Designing an antibody against AlpA

We begin at a loop proline, met by several residues of our starting antibody. It belongs to our target, the prophage CP4-57 regulatory protein AlpA from Caballeronia arationis. Every structure and binding outcome here is computed, not measured.

Our target: MSEQIEAKRGPGRPRNIQEPDLPAEAVKPLRVININGIASKIGRSRTTARRLANSDPDFPTSFKLVGNEAWLEEDFDAYLRMKARRAQEAKRAKREGADDAA

Our starting Fv: VH: EVKLDETGGGLVQPGRPMKLSCVASGFFFNFHIMNWVRQSPEKGLEWVAQIQTKSLGGETYYSDSVKGRFTISRDDSKSSVYLQMNNLRAEDMGIYYCTSQKNSRFYWGQGTLVTVSA VL: DVVMTQTPLSLPVSLGDQASISCRSSQSLLLKDGINYLHWYLQKPGQSPKLLIYKADERASGVPDRFSGSGSGTDFTLKISRVEAEDLGVYFCSQDYQLPITFGGGTKLEIK

This is the structural model for those sequences.
């Protein structure tokens, strides 16, 4: 089990990443999700999830983690909230007759 | 439509500094890794610098040829990335492109020309 | 650094011909998740590079299906089934498997 995201410096350890000089209340655990996890969260196939990740310029960037493509889960969740918000705004604009929403 | 607009290029004497700017639109800038890539007839396309998303720590990376002289930075509130170039040399001459990078997809600006006159 | 070698450097064709461009990397670009971090760009005169194919075989939005990418690991090919005038320019392969990001030297597609 790798408890550690690969650090640029990499001295000692413990629990994963060396704690930075941030206030304690600012430190939040990071969760990582791969393409299968994204597919599961949206209820679609891996192929559909891959297409979404590749085609949407608003989709969060990936990074390579231990030889695999990964995302921060909080970025993906923020992306989902942003998409839901935009969809509701588009429905409201269409109902009000605003044809310039493109 | 993704757009990237570079500014700040021009003529500069060797040893002098120059700062490039790039303003992005058409995508959520915070989720994109930003790079500078330059192009010259002599070396072709050459990656210069990268800055990671803030959510992934905002780390900066540089090619060996510019390390110690160039600094990349980003301002997410302005959807902008910058390249501070110090101690410019003749080999730094070329067209500098701002690129945004998402999942191995690169979006490119039009480029800004940097000329270093010996 | 990953060295990217393109061949040929110049590729003269007649319109309607098939064209094939090769890119070889000095190390494998295949990650264990099955993704090849190899991409193809077209740069037309006076323009910046534009993405054609990403991750070896996926067409970017708006790219015609006469463009196709294939290959894995260290050997990659871009094919154009029927060259049109708008396809002329310089083609580059690139890898973002690791930093530094590196590019091939380019292949100029031009009319005989």
């Amino acid at each position: 089990m790798s408890e550690q995201i690969e650090a640029k410096r990499g001295p000692g350890r413990p629990r994963n990443i060396q704690e930075p000089d941030l206030p304690a209340e600012a430190v939040k655990p990071l969760r990582v999700i791969n393409i299968n996890g994204i597919a599961s969260k949206i209820g679609r196939s891996r192929t559909t999830a891959r297409r979404l990740a590749n085609s949407d310029p608003d989709f969060p960037t990936s990074f390579k983690l231990v030889g695999n493509e990964a995302w921060l889960e909080e970025d993906f969740d923020a992306y989902l909230r942003m998409k839901a918000r935009r969809a509701q705004e588009a429905k409201r604009a269409k109902r009000e007759g605003a044809d310039d929403a493109a | 439509e993704v757009k990237l607009d570079e500014t700040g290029g021009g003529l500069v004497q060797p040893g002098r500094p120059m700062k490039l700017s790039c303003v992005a639109s058409g995508f959520f800038f915070n989720f994109h890794i930003m790079n500078w890539v330059r192009q010259s007839p002599e070396k072709g396309l050459e990656w210069v610098a990268q800055i990671q998303t803030k959510s992934l720590g905002g780390e900066t990376y540089y090619s060996d040829s510019v390390k110690g002289r160039f600094t990349i930075s980003r301002d997410d509130s302005k959807s902008s990335v910058y390249l501070q170039m110090n101690n410019l040399r003749a080999e730094d001459m070329g067209i500098y492109y701002c690129t945004s990078q998402k999942n191995s997809r690169f979006y490119w600006g039009q480029g800004t020309l940097v000329t270093v006159s010996a | 650094d990953v060295v990217m070698t393109q061949t040929p450097l110049s590729l003269p064709v007649s319109l309607g011909d098939q064209a094939s461009i090769s890119c070889r990397s000095s190390q494998s670009l295949l990650l264990k998740d099955g993704i090849n971090y190899l991409h193809w760009y077209l740069q037309k005169p006076g323009q910046s590079p534009k993405l054609l194919i990403y991750k070896a075989d996926e067409r970017a939005s708006g790219v015609p299906d006469r463009f196709s990418g294939s290959g894995s690991g260290t050997d990659f090919t871009l094919k154009i089934s029927r060259v049109e005038a708008e396809d002329l320019g310089v083609y580059f392969c690139s890898q973002d498997y690791q930093l530094p990001i590196t590019f091939g030297g380019g292949t100029k597609l031009e009319i005989k």

Numbering is sequential along each chain. Residues marked heavy-chain or light-chain are the antibody's, and all others are the target's.

Step 1. With phenylalanine in place of heavy-chain Gly26 and methionine in place of light-chain Tyr97, predicted affinity is lower. The originals only graze Pro57 and Lys64, and the variant has no reliable pose, so contacts don't explain the loss. The starting design remains the current lead.

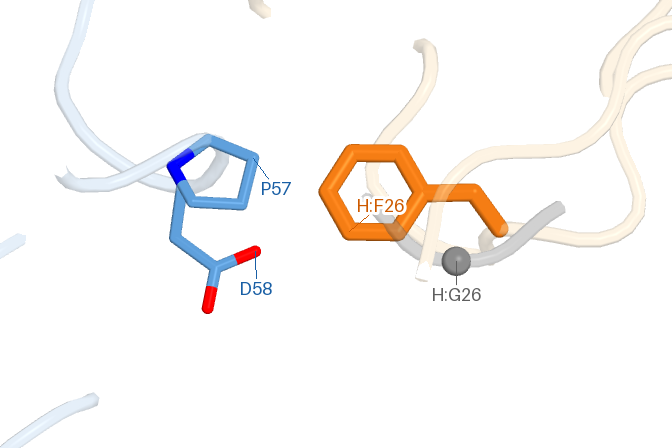
Phenylalanine in place of heavy-chain Gly26, overlaid on the earlier pose, with the old side chain gray, the new orange, and target Pro57 and Asp58 blue. The close-ups each come from a single predicted structure, whose polar contacts are dashed; the text goes by what most predictions agree on, which may be fewer bonds.

Step 2. Take valine in place of heavy-chain Phe27 and glutamine in place of heavy-chain Phe28: predicted binding goes down. The first phenylalanine rests against Pro57, and the second hydrogen-bonds through its backbone to Asp58. The new contacts are uncertain, but losing aromatic surface may be the cost.

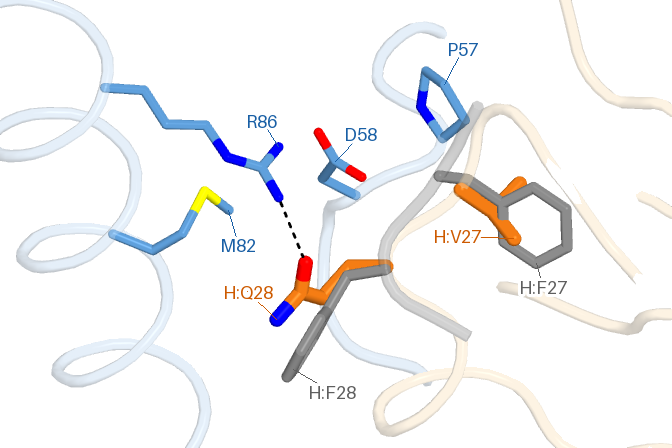
Valine and glutamine in place of heavy-chain Phe27 and Phe28, with target Pro57, Asp58 and Met82.

Step 3. With glutamine in place of light-chain Asp33 and tyrosine in place of light-chain Asp96, the antibody likely ranks below the current lead. The first aspartate bonds to Glu69's backbone despite their like charges, and the second's backbone bonds to Lys64. Without a trustworthy pose, we cannot say what outweighs any relief from repulsion.

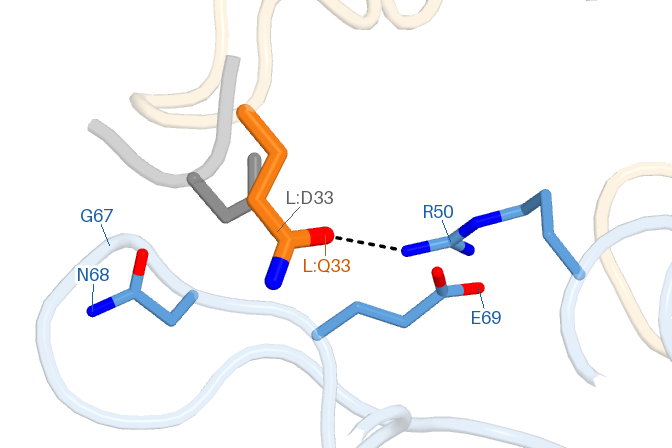
Glutamine in place of light-chain Asp33, with target Asn68 and Glu69.

Step 4. Glutamate in place of light-chain Asp33, plus phenylalanine in place of light-chain Tyr54, makes modelled binding stronger. The glutamate stays near Glu69's charge but loses the backbone bond. The framework phenylalanine still lies against Asn54, which gains a hydrogen bond from light-chain Glu58. That bond may help, though neither substitution can claim the credit alone. We carry both forward.

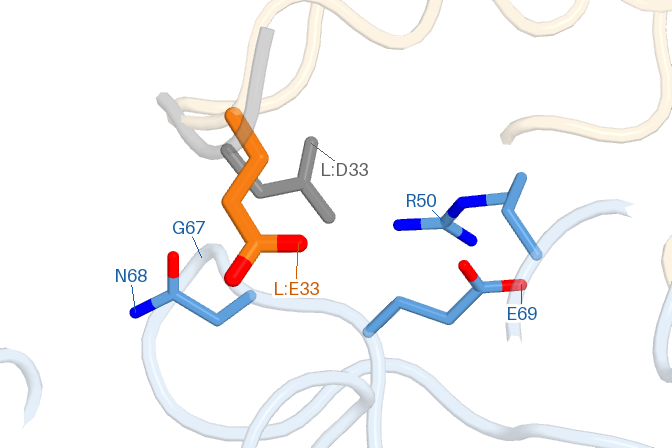
Glutamate in place of light-chain Asp33, with target Asn68 and Glu69.

Step 5. From what the model says, tyrosine in place of light-chain Glu58 likely diminishes binding. This CDR-L2 position gives up its hydrogen bond to Asn54, and the ring merely brushes that residue and Arg50, apparently a poor trade. Light-chain Lys32 also loses its backbone bond to Gly67.

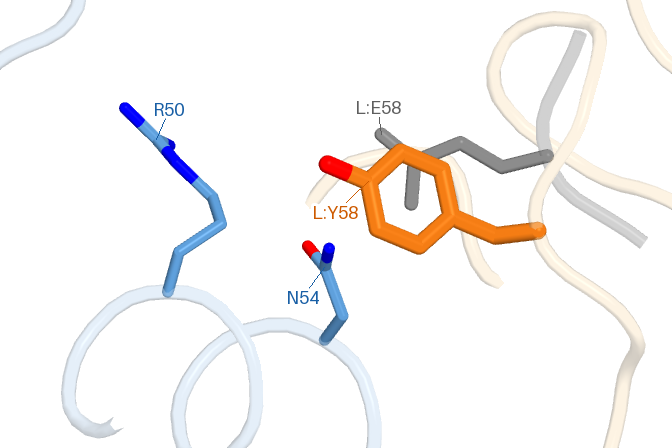
Tyrosine in place of light-chain Glu58, with target Arg50 and Asn54.

Step 6. Against the current lead, arginine in place of heavy-chain Phe28 with histidine in place of light-chain Lys55 sharply lowers predicted affinity. The phenylalanine covers Asp58 and Met82, while the lysine forms a salt bridge with Glu69. No dependable pose emerges, but a shorter, mostly neutral histidine would struggle to keep that bridge.

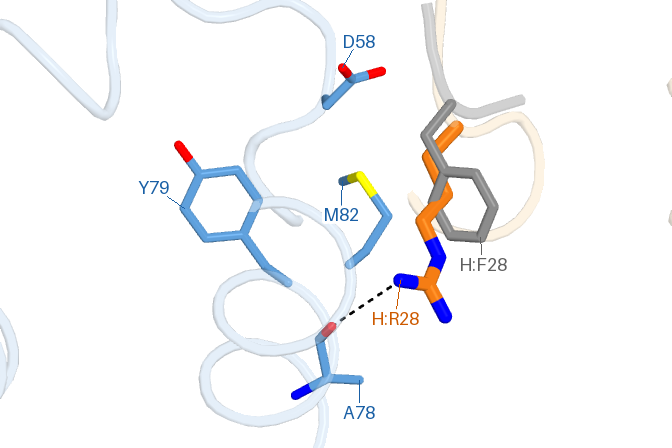
Arginine in place of heavy-chain Phe28, with target Asp58 and Met82.

Step 7. With asparagine in place of heavy-chain Lys102, predicted affinity is far higher. In CDR-H3, the lysine bonds to the backbone of Ala53 and Asp56, whereas asparagine reaches that of Asp56, Pro57 and Phe59. A compact amide, able to donate and accept hydrogen bonds, seems to fit this loop better. It joins the current lead.

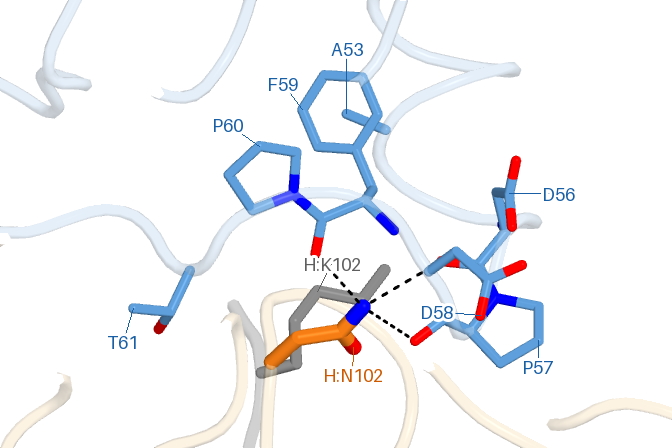
Asparagine in place of heavy-chain Lys102, with target Asp56, Pro57 and Phe59.

Step 8. Take proline in place of heavy-chain Phe31: predicted binding goes down steeply. This CDR-H1 ring nestles against Phe59, Pro60, Asp75 and Tyr79, and its backbone pairs with Thr61's. The variant cannot be placed confidently, but proline lacks both the aromatic ring and a backbone amide hydrogen, and either could matter.

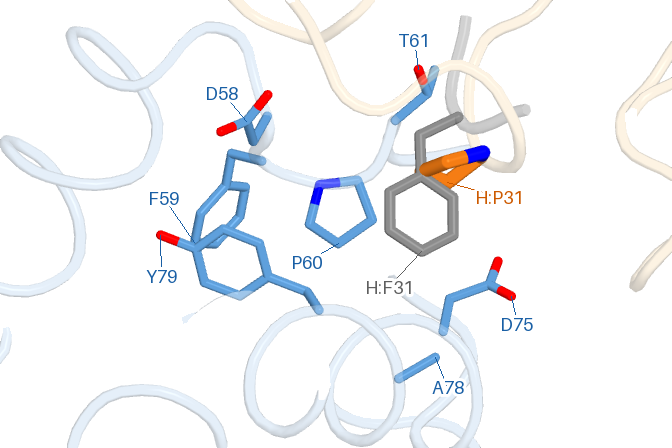
Proline in place of heavy-chain Phe31, with target Phe59, Pro60, Thr61 and Tyr79.

Step 9. With threonine in place of heavy-chain Ser104 and leucine in place of light-chain Lys32, the antibody likely ranks far below the current lead. Leucine preserves the Gly67 contacts, while threonine moves a hydrogen bond from Asn54's backbone to Ala53's. Heavy-chain Phe27 loses Pro57 and heavy-chain Phe31 loses Phe59, suggesting a disturbance that spreads into CDR-H1.

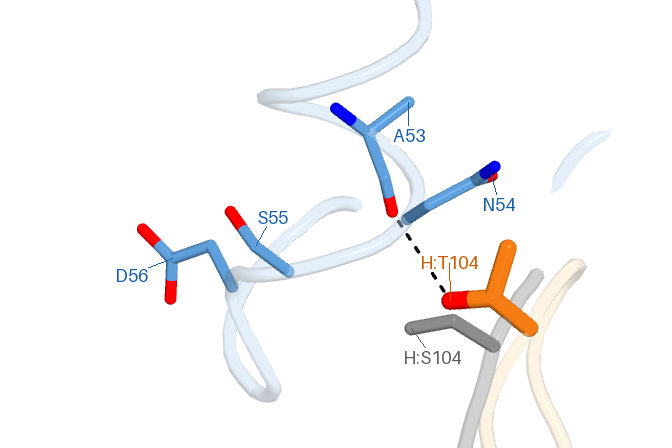
Threonine in place of heavy-chain Ser104, with target Ala53 and Asn54.

Step 10. Leucine in place of heavy-chain Phe31 makes modelled binding much weaker. A backbone bond to Thr61 survives, but the ring's packing disappears, and neighbouring residues lose hydrogen bonds to Pro57 and Asp58. Taken with the proline result, this suggests the patch needs a broad aromatic face.

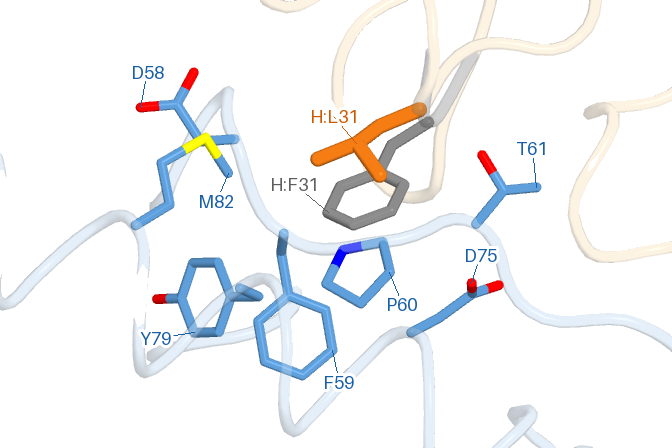
Leucine in place of heavy-chain Phe31, with target Phe59, Pro60, Thr61 and Tyr79.

Step 11. By the model's account, aspartate in place of light-chain Glu33 likely leaves binding about the same. Where glutamate simply sits near Glu69's charge, aspartate engages Gly67, Asn68 and Glu69's backbone. Meanwhile CDR-H3 loses bonds to Asn54 and Ser55, perhaps cancelling the gain. We keep glutamate.

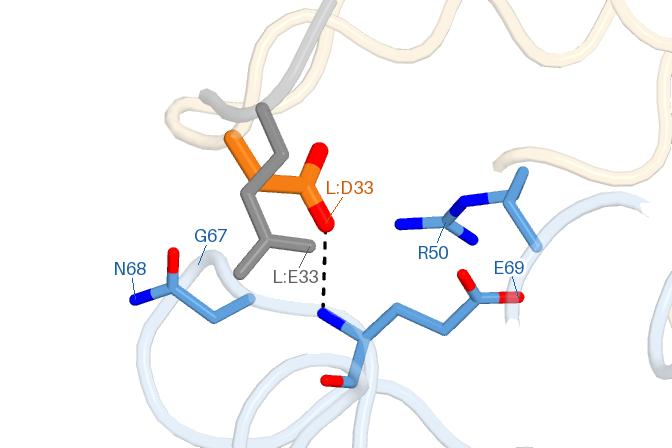
Aspartate in place of light-chain Glu33, with target Gly67, Asn68 and Glu69.

Step 12. Against the current lead, lysine in place of both heavy-chain His32 and light-chain Leu31 greatly lowers predicted affinity. The histidine bonds to Pro57's backbone, and the leucine lies against Lys64 and Gly67 through Glu69. The new arrangement is uncertain, though lost packing or added positive charge beside Lys64 could contribute.

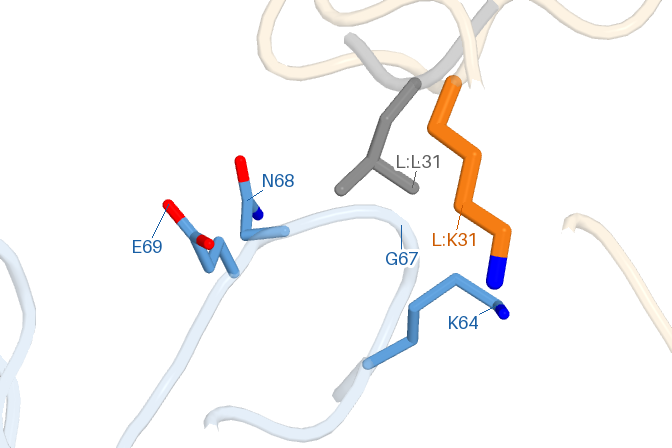
Lysine in place of light-chain Leu31, overlaid on the earlier pose, with target Lys64, Gly67, Asn68 and Glu69.

Step 13. With tyrosine in place of both heavy-chain Asn103 and light-chain Glu33, predicted affinity is far lower. The glutamate only neighbours Glu69, but the asparagine bonds to Ser62 and Glu69 and touches Trp71. A bulky ring may break that network, although we have no reliable pose to check.

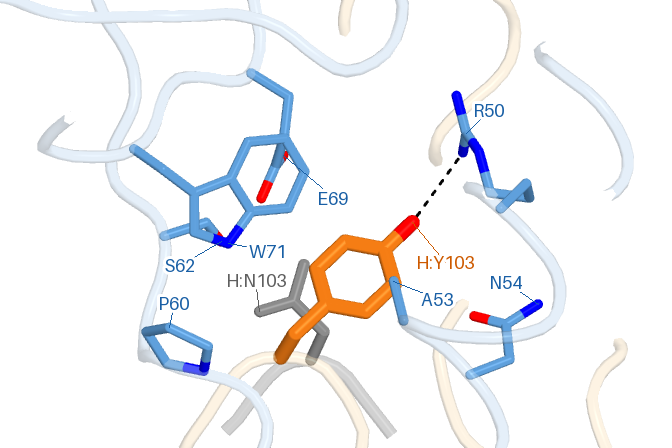
Tyrosine in place of heavy-chain Asn103, with target Ser62, Glu69 and Trp71.

Step 14. Take glycine in place of heavy-chain Ser104 and asparagine in place of heavy-chain Arg105: predicted binding goes up. Glycine surrenders serine's bond to Asn54's backbone, but asparagine takes it over while keeping arginine's bond to Ser55's. Heavy-chain Asn103 adds a bond to Pro60's backbone, and light-chain Lys55 one to Asn54. Smaller residues may let CDR-H3 settle closer. We carry both forward.

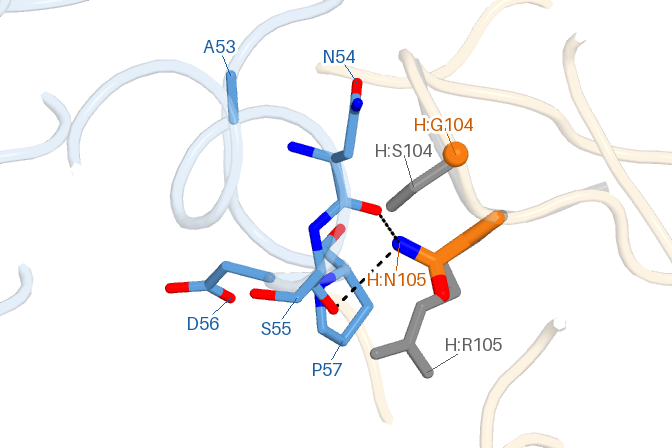
Glycine and asparagine in place of heavy-chain Ser104 and Arg105, with target Asn54, Ser55 and Pro57.

Step 15. With serine in place of heavy-chain Tyr107 and arginine in place of light-chain Tyr97, the antibody likely ranks far below the current lead. Serine loses the ring's contact with Pro57. Arginine scarcely reaches Lys64, which tyrosine holds through packing and a backbone bond, so lost surface and charge repulsion are both plausible causes.

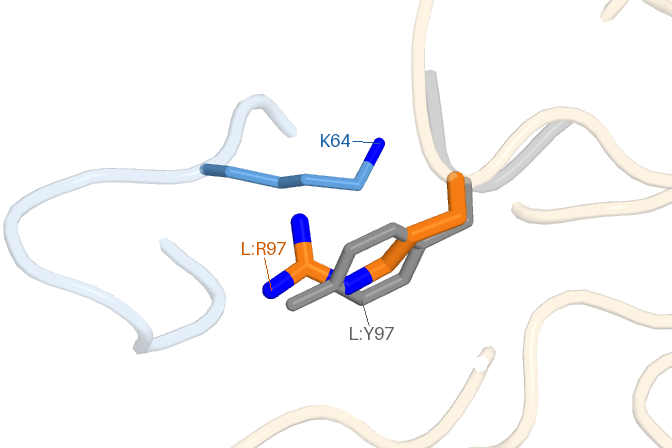
Arginine in place of light-chain Tyr97, with target Lys64.

Step 16. Aspartate in place of heavy-chain Phe27, plus arginine in place of light-chain Tyr37, makes modelled binding much weaker. Packing against Pro57 and Lys64 gives way to salt bridges with Arg86 and Glu69, and heavy-chain Phe31 loses Phe59 and Asp75. The new charge pairs apparently cannot repay the lost aromatic contacts.

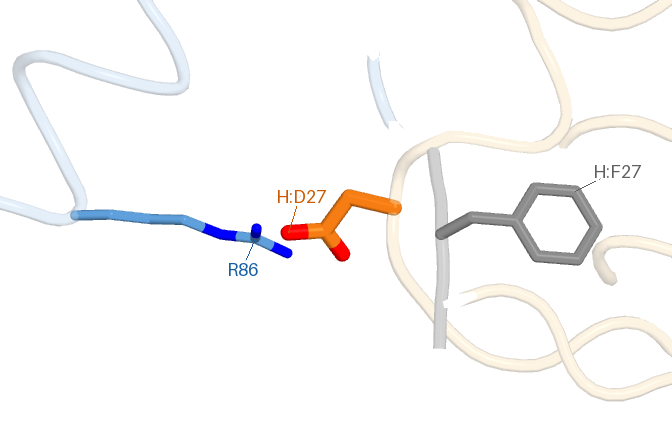
Aspartate in place of heavy-chain Phe27, with the old antibody overlaid on the new pose beside target Arg86.

Our best design is therefore the one from step 14, predicted to bind far better than the start. It carries light-chain Glu33 and Phe54 with heavy-chain Asn102, Gly104 and Asn105.

Its sequence: VH: EVKLDETGGGLVQPGRPMKLSCVASGFFFNFHIMNWVRQSPEKGLEWVAQIQTKSLGGETYYSDSVKGRFTISRDDSKSSVYLQMNNLRAEDMGIYYCTSQNNGNFYWGQGTLVTVSA VL: DVVMTQTPLSLPVSLGDQASISCRSSQSLLLKEGINYLHWYLQKPGQSPKLLIFKADERASGVPDRFSGSGSGTDFTLKISRVEAEDLGVYFCSQDYQLPITFGGGTKLEIK

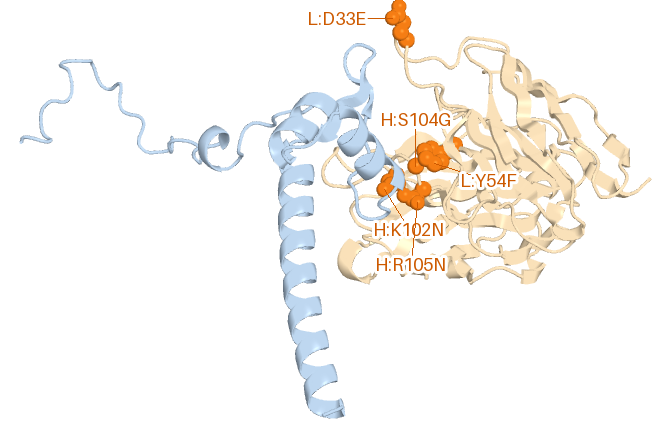
The final complex, with the target pale blue, the antibody pale orange, and side chains that differ from the start as orange spheres.

So what does AlpA want? The predictions favor compact amides at heavy-chain positions 102, 103 and 105, bonding to the target's backbone between Ala53 and Ser62, with glycine at heavy-chain 104. They also favor aromatic packing: heavy-chain Phe31 against Phe59, Pro60 and Tyr79, heavy-chain Phe27 and Tyr107 around the target's Pro57, and light-chain Tyr37 and Tyr97 along its Lys64. Light-chain Lys55 supplies a salt bridge to Glu69.

The cleanest evidence, from single substitutions, supports heavy-chain Asn102, heavy-chain Phe31 and light-chain Glu58, while light-chain 33 accepts either acid. The rest comes from paired changes. On that basis, the predictions argue against adding bulk at heavy-chain 103 and 104, placing positive charge beside Lys64, or trading interface rings for smaller or charged side chains.